The binder, a nanobody, covers one face of a helix and the nearby end of another on a DUF2325 domain-containing protein from Polyangiaceae. All structures and binding effects described here are computed, not measured.

Target sequence: MRIGWIGGVERYEVQLERLAKAAGHELEYHRGDVRGRGAQTLEGLVERCQLIVIVTETNSHGAVQLARKLARQRGRGTLLLRKSGIARFGRLLEAIDQATAQGFFRADGSMRTGYEAALLGA

Starting nanobody: QWQLVESGGGLVQAGGSLRLSCTASGFTFSDHSNGWYRQTAGNEREWVAFINIRGRPHYADSVKGRFTISRDNAKNTVYLQMNSLKPEDTAVYYCAAFDPRRYYQVHWGQGTPVTVSS

This is the structural model for those sequences.
Amino acid sequence: MRIGWIGGVERYEVQLERLAKAAGHELEYHRGDVRGRGAQTLEGLVERCQLIVIVTETNSHGAVQLARKLARQRGRGTLLLRKSGIARFGRLLEAIDQATAQGFFRADGSMRTGYEAALLGA
Amino acid sequence: QWQLVESGGGLVQAGGSLRLSCTASGFTFSDHSNGWYRQTAGNEREWVAFINIRGRPHYADSVKGRFTISRDNAKNTVYLQMNSLKPEDTAVYYCAAFDPRRYYQVHWGQGTPVTVSS
Repeated sequence: MRIGWIGGVERYEVQLERLAKAAGHELEYHRGDVRGRGAQTLEGLVERCQLIVIVTETNSHGAVQLARKLARQRGRGTLLLRKSGIARFGRLLEAIDQATAQGFFRADGSMRTGYEAALLGA
Repeated sequence: QWQLVESGGGLVQAGGSLRLSCTASGFTFSDHSNGWYRQTAGNEREWVAFINIRGRPHYADSVKGRFTISRDNAKNTVYLQMNSLKPEDTAVYYCAAFDPRRYYQVHWGQGTPVTVSS
């Protein structure tokens, strides 16, 4: 799965990408700034990714709102995380495997109703 | 053209064991995650076990502690070891392969029937 990661602590980008790759996924990072080209790169990210993770504590309000709007318009699954962390991302990758196994992702990469809460509980 | 072939199904008494195998041909099996599913007449296909591309297993609650999924990439084969079998485990068992880059594409085997008698 290609996972879009928006916001959080920028220095973790390489670690998040490595962890996703080790779990058989890919991660694309956006720092959560929509000034200048930031909105265009965010739009591209949402288009390419099946799951959009938005870290709310370390993000701009504008980036959070735009990412949610874009993801809704394209039928992408979204997760709102208050805080980012390597251990929590590891648990999320486990929950994604269970969601895949249980058929909770649609052919377009969107999530079936109600599974977002299960991914957050991981 | 690729193919998944299940084997190892059959008739077994309650409390017994079976080992199901699923062998892939025509593609690189090590690039996939795998699952086992089961289906009874008139019901939806039920998830049983899943093993990701790195070998991490996951199980449905109904089979935890009784079933074990494993994979041998050198043999292009995934296994389901089924222990302490119950009559409610009676179903047709299906192997599945998932390309992690294309989750909308699930490749299915033809199924192997398992019957657990009392």

Numbering is sequential along each chain rather than by antibody convention. Initially, the binder's Tyr37, Trp47, Phe50 and Phe98 gather around target Thr100 and Ala101, while its Asn52 and His58 hydrogen-bond to target Asp97. Each mutant is compared with the template, the best design so far.

## Mutant 1

Does F50Y/Y103V strengthen the binder's hold on the target? No, predicted binding stays roughly level, and the template stands. Binder Tyr50 keeps phenylalanine's contacts with target Asp97, Thr100 and Ala101. In CDR3, Val103 reaches target Met1 and Phe105, where tyrosine has no stable contact, without a net gain.

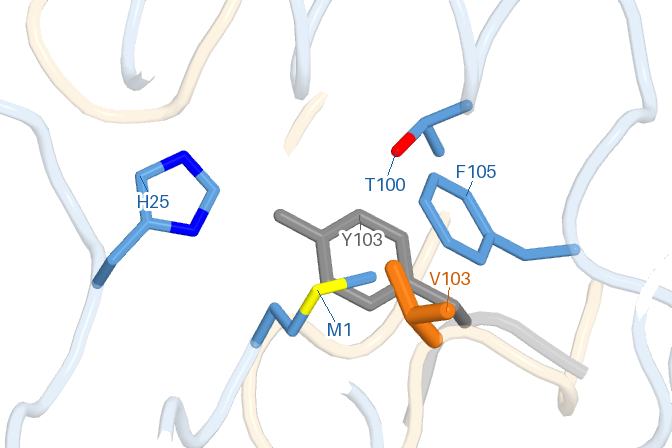
Y103V near target Met1 and Phe105, with the old side chain gray, the new orange and target residues blue. Each close-up shows one of several predicted models, with close polar atoms joined by dashes; the text goes by what most predictions agree on, which may be fewer bonds.

## Mutant 2

Should I expect Y103P/V106R to leave binding intact, or change it? Expect a change for the better, making this the template. Two previously idle CDR3 positions engage: Pro103 rests against target Met1, Thr100 and Phe105, and Arg106 hydrogen-bonds to target Ala101's backbone. Binder Tyr104 also meets target Arg106. Either change could account for the gain.

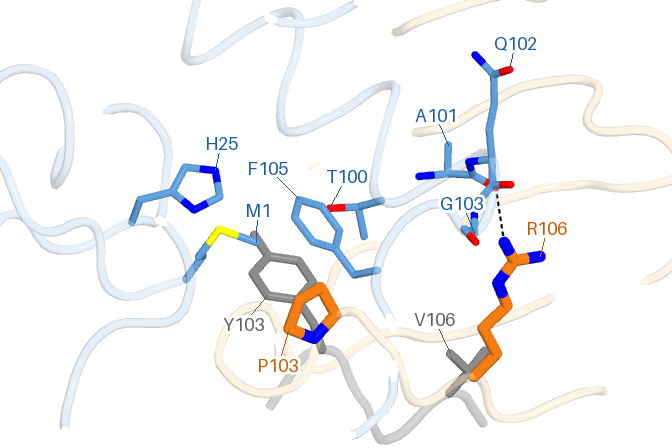
Y103P/V106R near target Met1, Thr100, Ala101 and Phe105.

## Mutant 3

Can you tell me if F50K/N52R compromises binding? Yes, severely in the prediction, and the mutant cannot be placed reliably. It gives up the binder's ring against target Thr100 and Ala101 and its amide bonded to target Asp97. Long, positive side chains may fit poorly here despite that nearby acid.

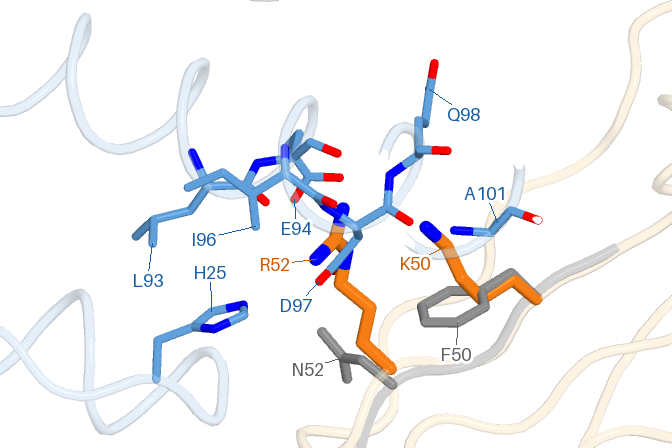
F50K/N52R overlaid on the template's pose, near target Asp97 and Ala101.

## Mutant 4

Suppose someone swaps in F50I/R101Q: is that an upgrade for binding? No, a predicted downgrade. Binder Ile50 keeps target Ala101 but loses Asp97 and Thr100, suggesting that a broad ring spans this helix better. Binder Gln101 meets target Met1, which arginine only grazes, while binder Pro103 loses target Met1 and Thr100.

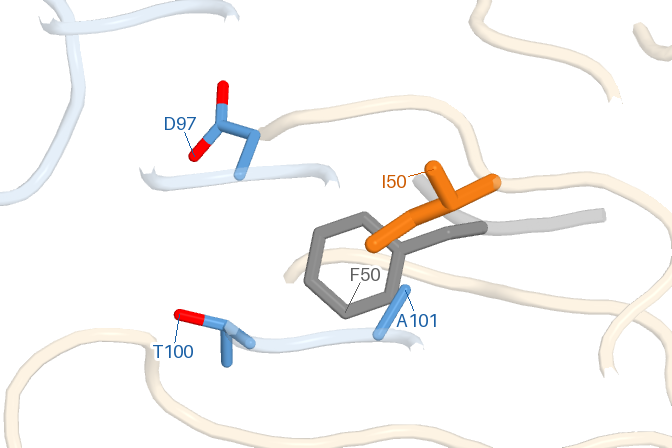
F50I near target Asp97, Thr100 and Ala101.

## Mutant 5

Does H58T/P103Y tighten the binder's grip? No, predicted binding gets much weaker, with no dependable pose. The binder loses the histidine that hydrogen-bonds to target Asp97 and the proline against target Met1 and Phe105. Disturbing both patches together may explain the size of the drop.

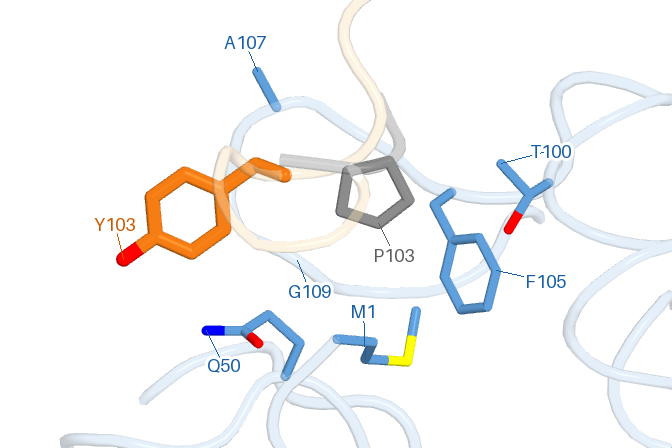
P103Y overlaid on the template's pose, near target Met1 and Phe105.

## Mutant 6

Should I expect N52E/R106E to preserve binding, or alter it? Expect it to become far worse. No trustworthy pose emerges, but binder Glu52 would plausibly repel target Asp97, asparagine's partner. Binder Glu106 also cannot donate arginine's hydrogen bond to target Ala101's backbone.

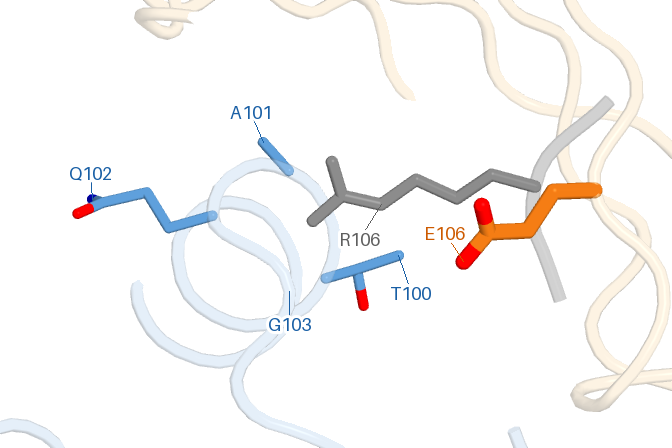
R106E overlaid on the template's pose, near target Thr100 and Ala101.

## Mutant 7

Can you tell me if F98H/R101L compromises binding? No, predicted binding is intact, and the template stays. Binder His98 touches target Thr100 as phenylalanine does. Binder Leu101 lies against target Met1, His25 and Glu26, where arginine makes only glancing contacts. Binder Pro100 gains target Gly24, but binder Arg54 loses its hydrogen bond to target Lys21's backbone, perhaps offsetting the additions.

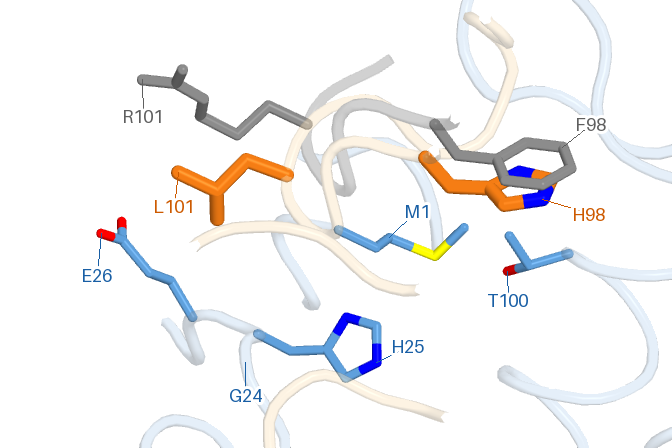
F98H/R101L near target Met1, His25, Glu26 and Thr100.

## Mutant 8

Suppose someone swaps in F98V/Y104D: is that an upgrade? Yes, a predicted upgrade, and both changes enter the template. Binder Asp104 keeps tyrosine's contacts with target Arg106 and Ala107, and its negative charge may suit that arginine. The smaller binder Val98 only brushes target Thr100. Their contributions cannot be separated.

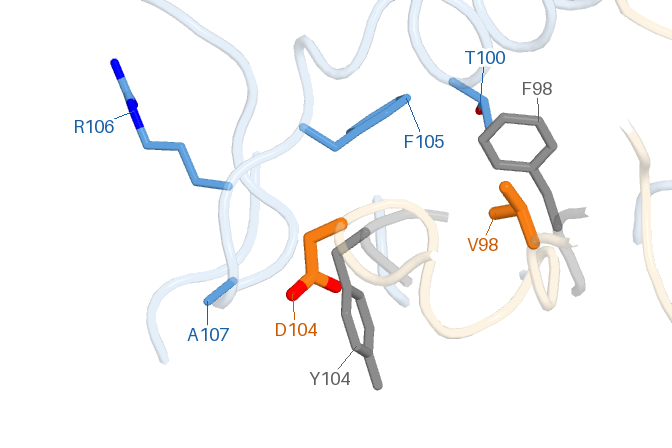
F98V/Y104D near target Thr100, Arg106 and Ala107.

## Mutant 9

Does P57T/H58T strengthen the binder's hold? No, modelled binding gets weaker. Binder position 57 has no lasting contact either way. Binder Thr58 hydrogen-bonds to target Gln98 but gives up histidine's contact with target Glu94 and bond to Asp97, suggesting that Asp97 is the more valuable partner.

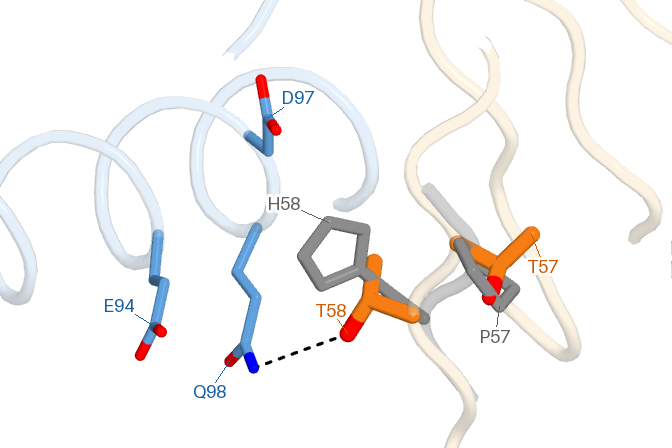
P57T/H58T near target Glu94, Asp97 and Gln98.

## Mutant 10

Should I expect R54K/P103V to leave binding intact, or change it? Expect it intact, with the template unchanged. Binder Lys54 keeps target Ala23 and Gly24 and adds Ala22. Binder Val103 matches proline's contacts with target Met1, Thr100 and Phe105, so either compact, nonpolar residue seems to fit.

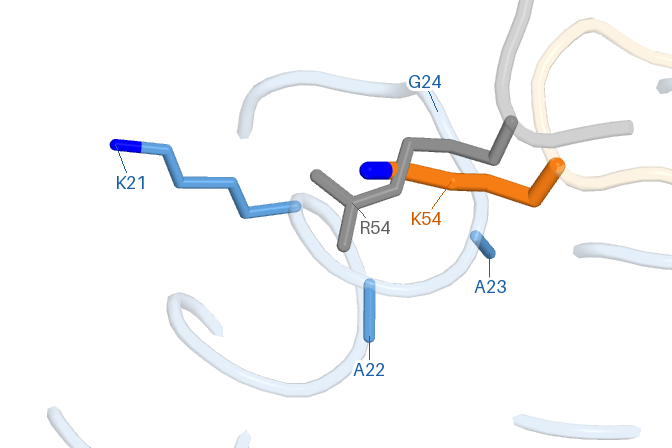
R54K near target Ala22, Ala23 and Gly24.

## Mutant 11

Can you tell me if S33D/R54G compromises binding? It doesn't; predicted binding strengthens, and this becomes the template. In CDR1, Asp33 skims target Thr100, where serine has no steady contact. Binder Gly54 sheds most of arginine's contact with target Ala23 and Gly24. The benefit may come from resettling, since binder Trp47, Asp104 and Arg106 gain contacts with target Gln98, Phe105 and Ala101, respectively.

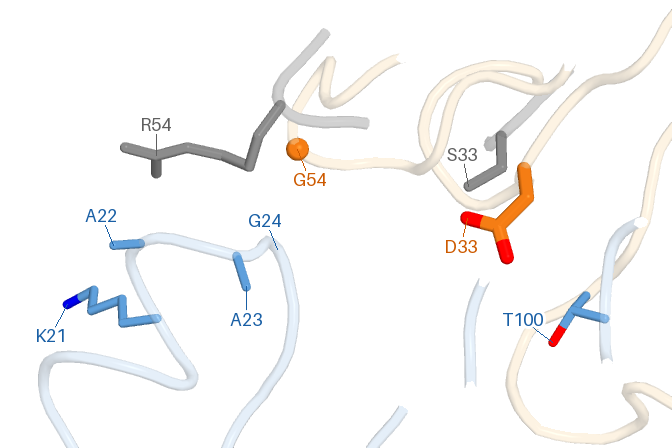
S33D/R54G near target Ala23, Gly24 and Thr100.

## Mutant 12

Suppose someone swaps in V98I/P103Y: does binding improve? No, it is a computed downgrade. Binder Ile98 touches target Thr100, as valine now does. Binder Tyr103 keeps proline's partners and adds target Gln50, Thr100 and a hydrogen bond to Met1's backbone. Its bulk may displace neighbours, however: binder Arg101 loses target Gln50, and binder Asp104 loses target Phe105.

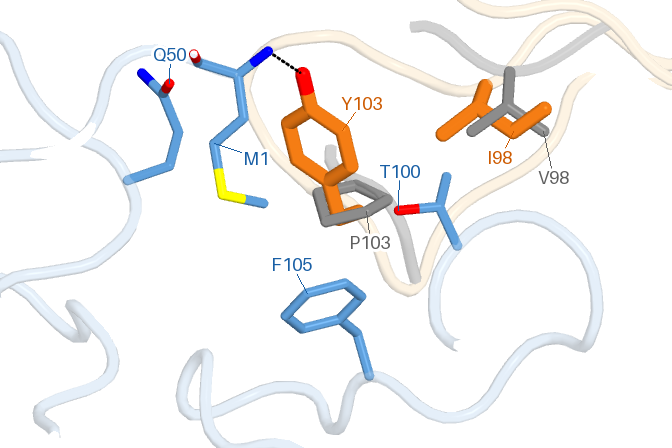
V98I/P103Y near target Met1, Gln50, Thr100 and Phe105.

## Mutant 13

Does G54D/R56L make the binder hold on harder? No, predicted binding falls sharply, leaving no reliable placement. In the template, binder Gly54 grazes target Gly24 and binder Arg56 leans on target Ala23. Making CDR2 more negative near target Asp97 may be unfavorable.

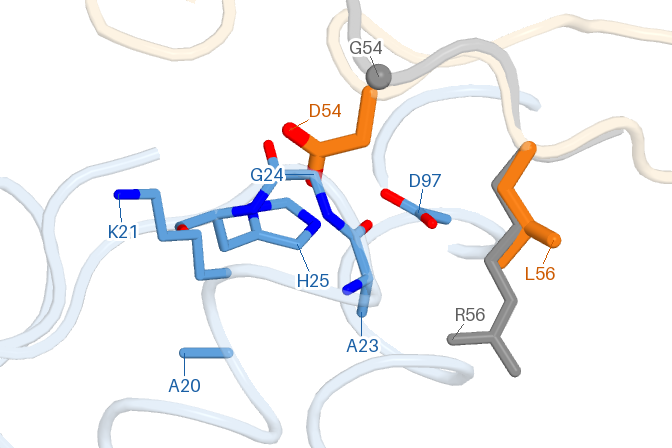
G54D/R56L overlaid on the template's pose, near target Ala23, Gly24 and Asp97.

## Mutant 14

Should I expect P103G/D104S to preserve binding, or change it? Expect a large change for the worse. Binder Gly103 loses proline's contacts with target Met1 and Phe105 and probably loosens the loop. Binder Ser104 trades aspartate's packing for hydrogen bonds to the backbone of target Arg106 and Ala107, apparently too little to compensate.

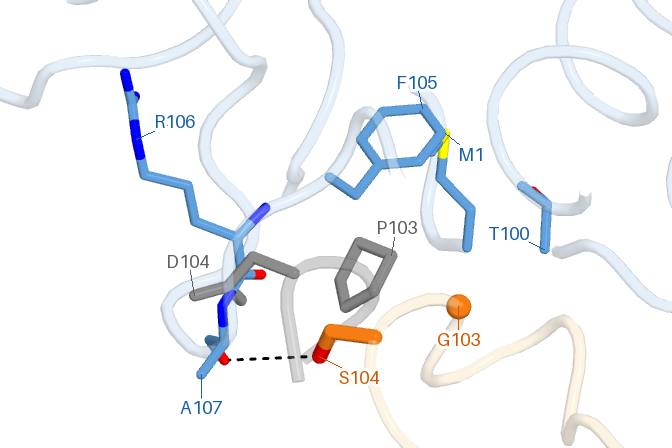
P103G/D104S near target Met1, Phe105, Arg106 and Ala107.

## Mutant 15

Can you tell me if P100S/P103Y compromises binding? Yes, predicted binding is badly compromised. Binder Ser100 loses proline's faint contacts with target Met1 and Gln50. Binder Tyr103 again bonds to target Met1's backbone while the same neighbouring contacts vanish, and binder Trp47 loses target Gln98. Removing two prolines may cost CDR3 its shape.

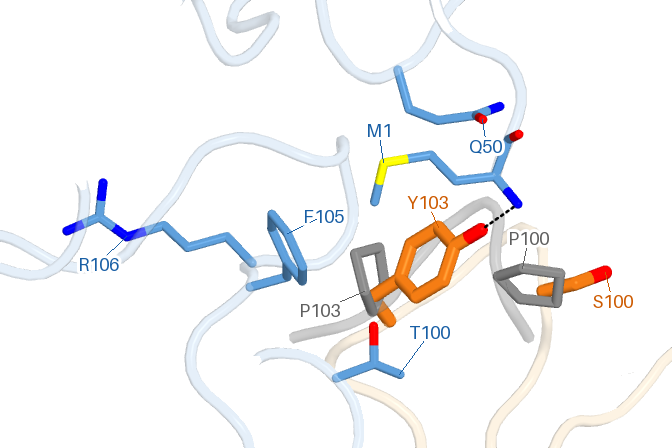
P100S/P103Y near target Met1, Gln50 and Phe105.

## Mutant 16

Suppose someone swaps in N52M/P100S: is that an upgrade? No, a steep predicted downgrade, with the pose left uncertain. Methionine cannot reproduce binder Asn52's hydrogen bonds to target Asp97 and the Ala23 backbone. Losing binder Pro100, though it hardly meets the target, may also contribute.

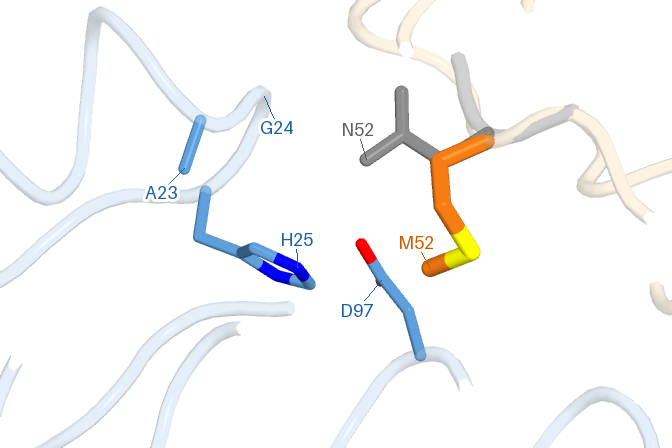
N52M overlaid on the template's pose, near target Ala23 and Asp97.

## Mutant 17

Does R56I/D104F strengthen the binder's hold? No, computed binding stays about where it is, and neither change is kept. Binder Ile56 still meets target Ala23, and binder Phe104 still covers target Phe105, Arg106 and Ala107, although binder Arg106 loses its bond to target Ala101. Neither replaced charge appears essential.

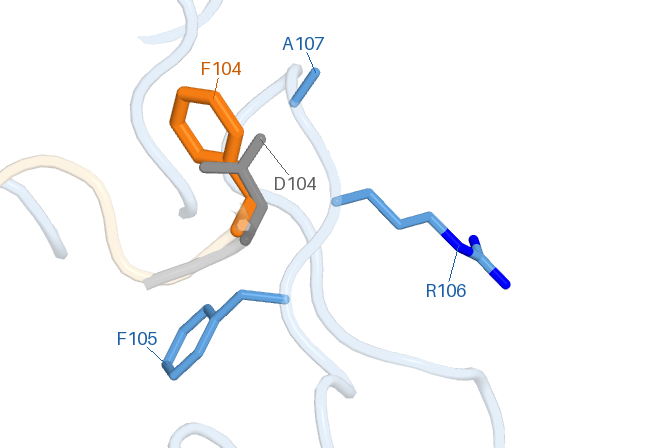
D104F near target Phe105, Arg106 and Ala107.

## What does this target want from a binder?

Mutant 11 ranks highest, carrying S33D/R54G/F98V/Y103P/Y104D/V106R. Its predicted binding is far better than the starting design's, with moderate confidence in the interface.

Its sequence: QWQLVESGGGLVQAGGSLRLSCTASGFTFSDHDNGWYRQTAGNEREWVAFINIGGRPHYADSVKGRFTISRDNAKNTVYLQMNSLKPEDTAVYYCAAVDPRRPDQRHWGQGTPVTVSS

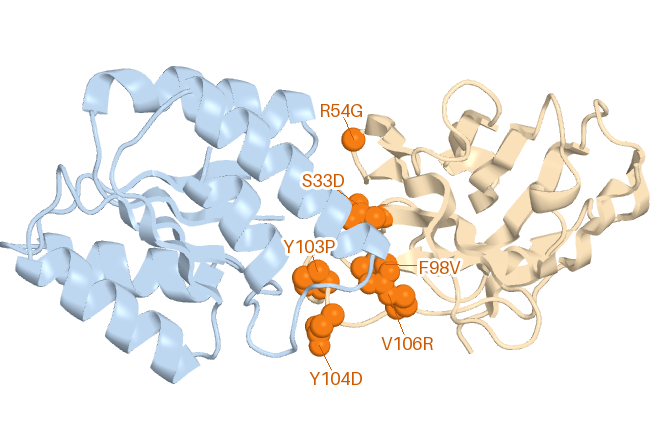
The final complex, with the target pale blue, the binder pale orange and side chains that differ from the start as orange spheres.

The predictions favor aromatic cover for the target helix around Ala101, from binder Tyr37 and Trp47, both unvaried, and a ring at 50. They favor Asn52 and His58 as hydrogen-bond partners for target Asp97. In CDR3, they favor compact, nonpolar proline or valine at 103 against target Met1 and Phe105, with Arg106 reaching the target backbone. Binder positions 98, 101 and 104 accept varied side chains, and Asp33 and Gly54 are favored as a pair.

The mutants to avoid replace binder Asn52 or His58, remove the ring at 50, put tyrosine or glycine at 103, or carry G54D/R56L. Because every mutant combines two changes, these single-position preferences remain inferences.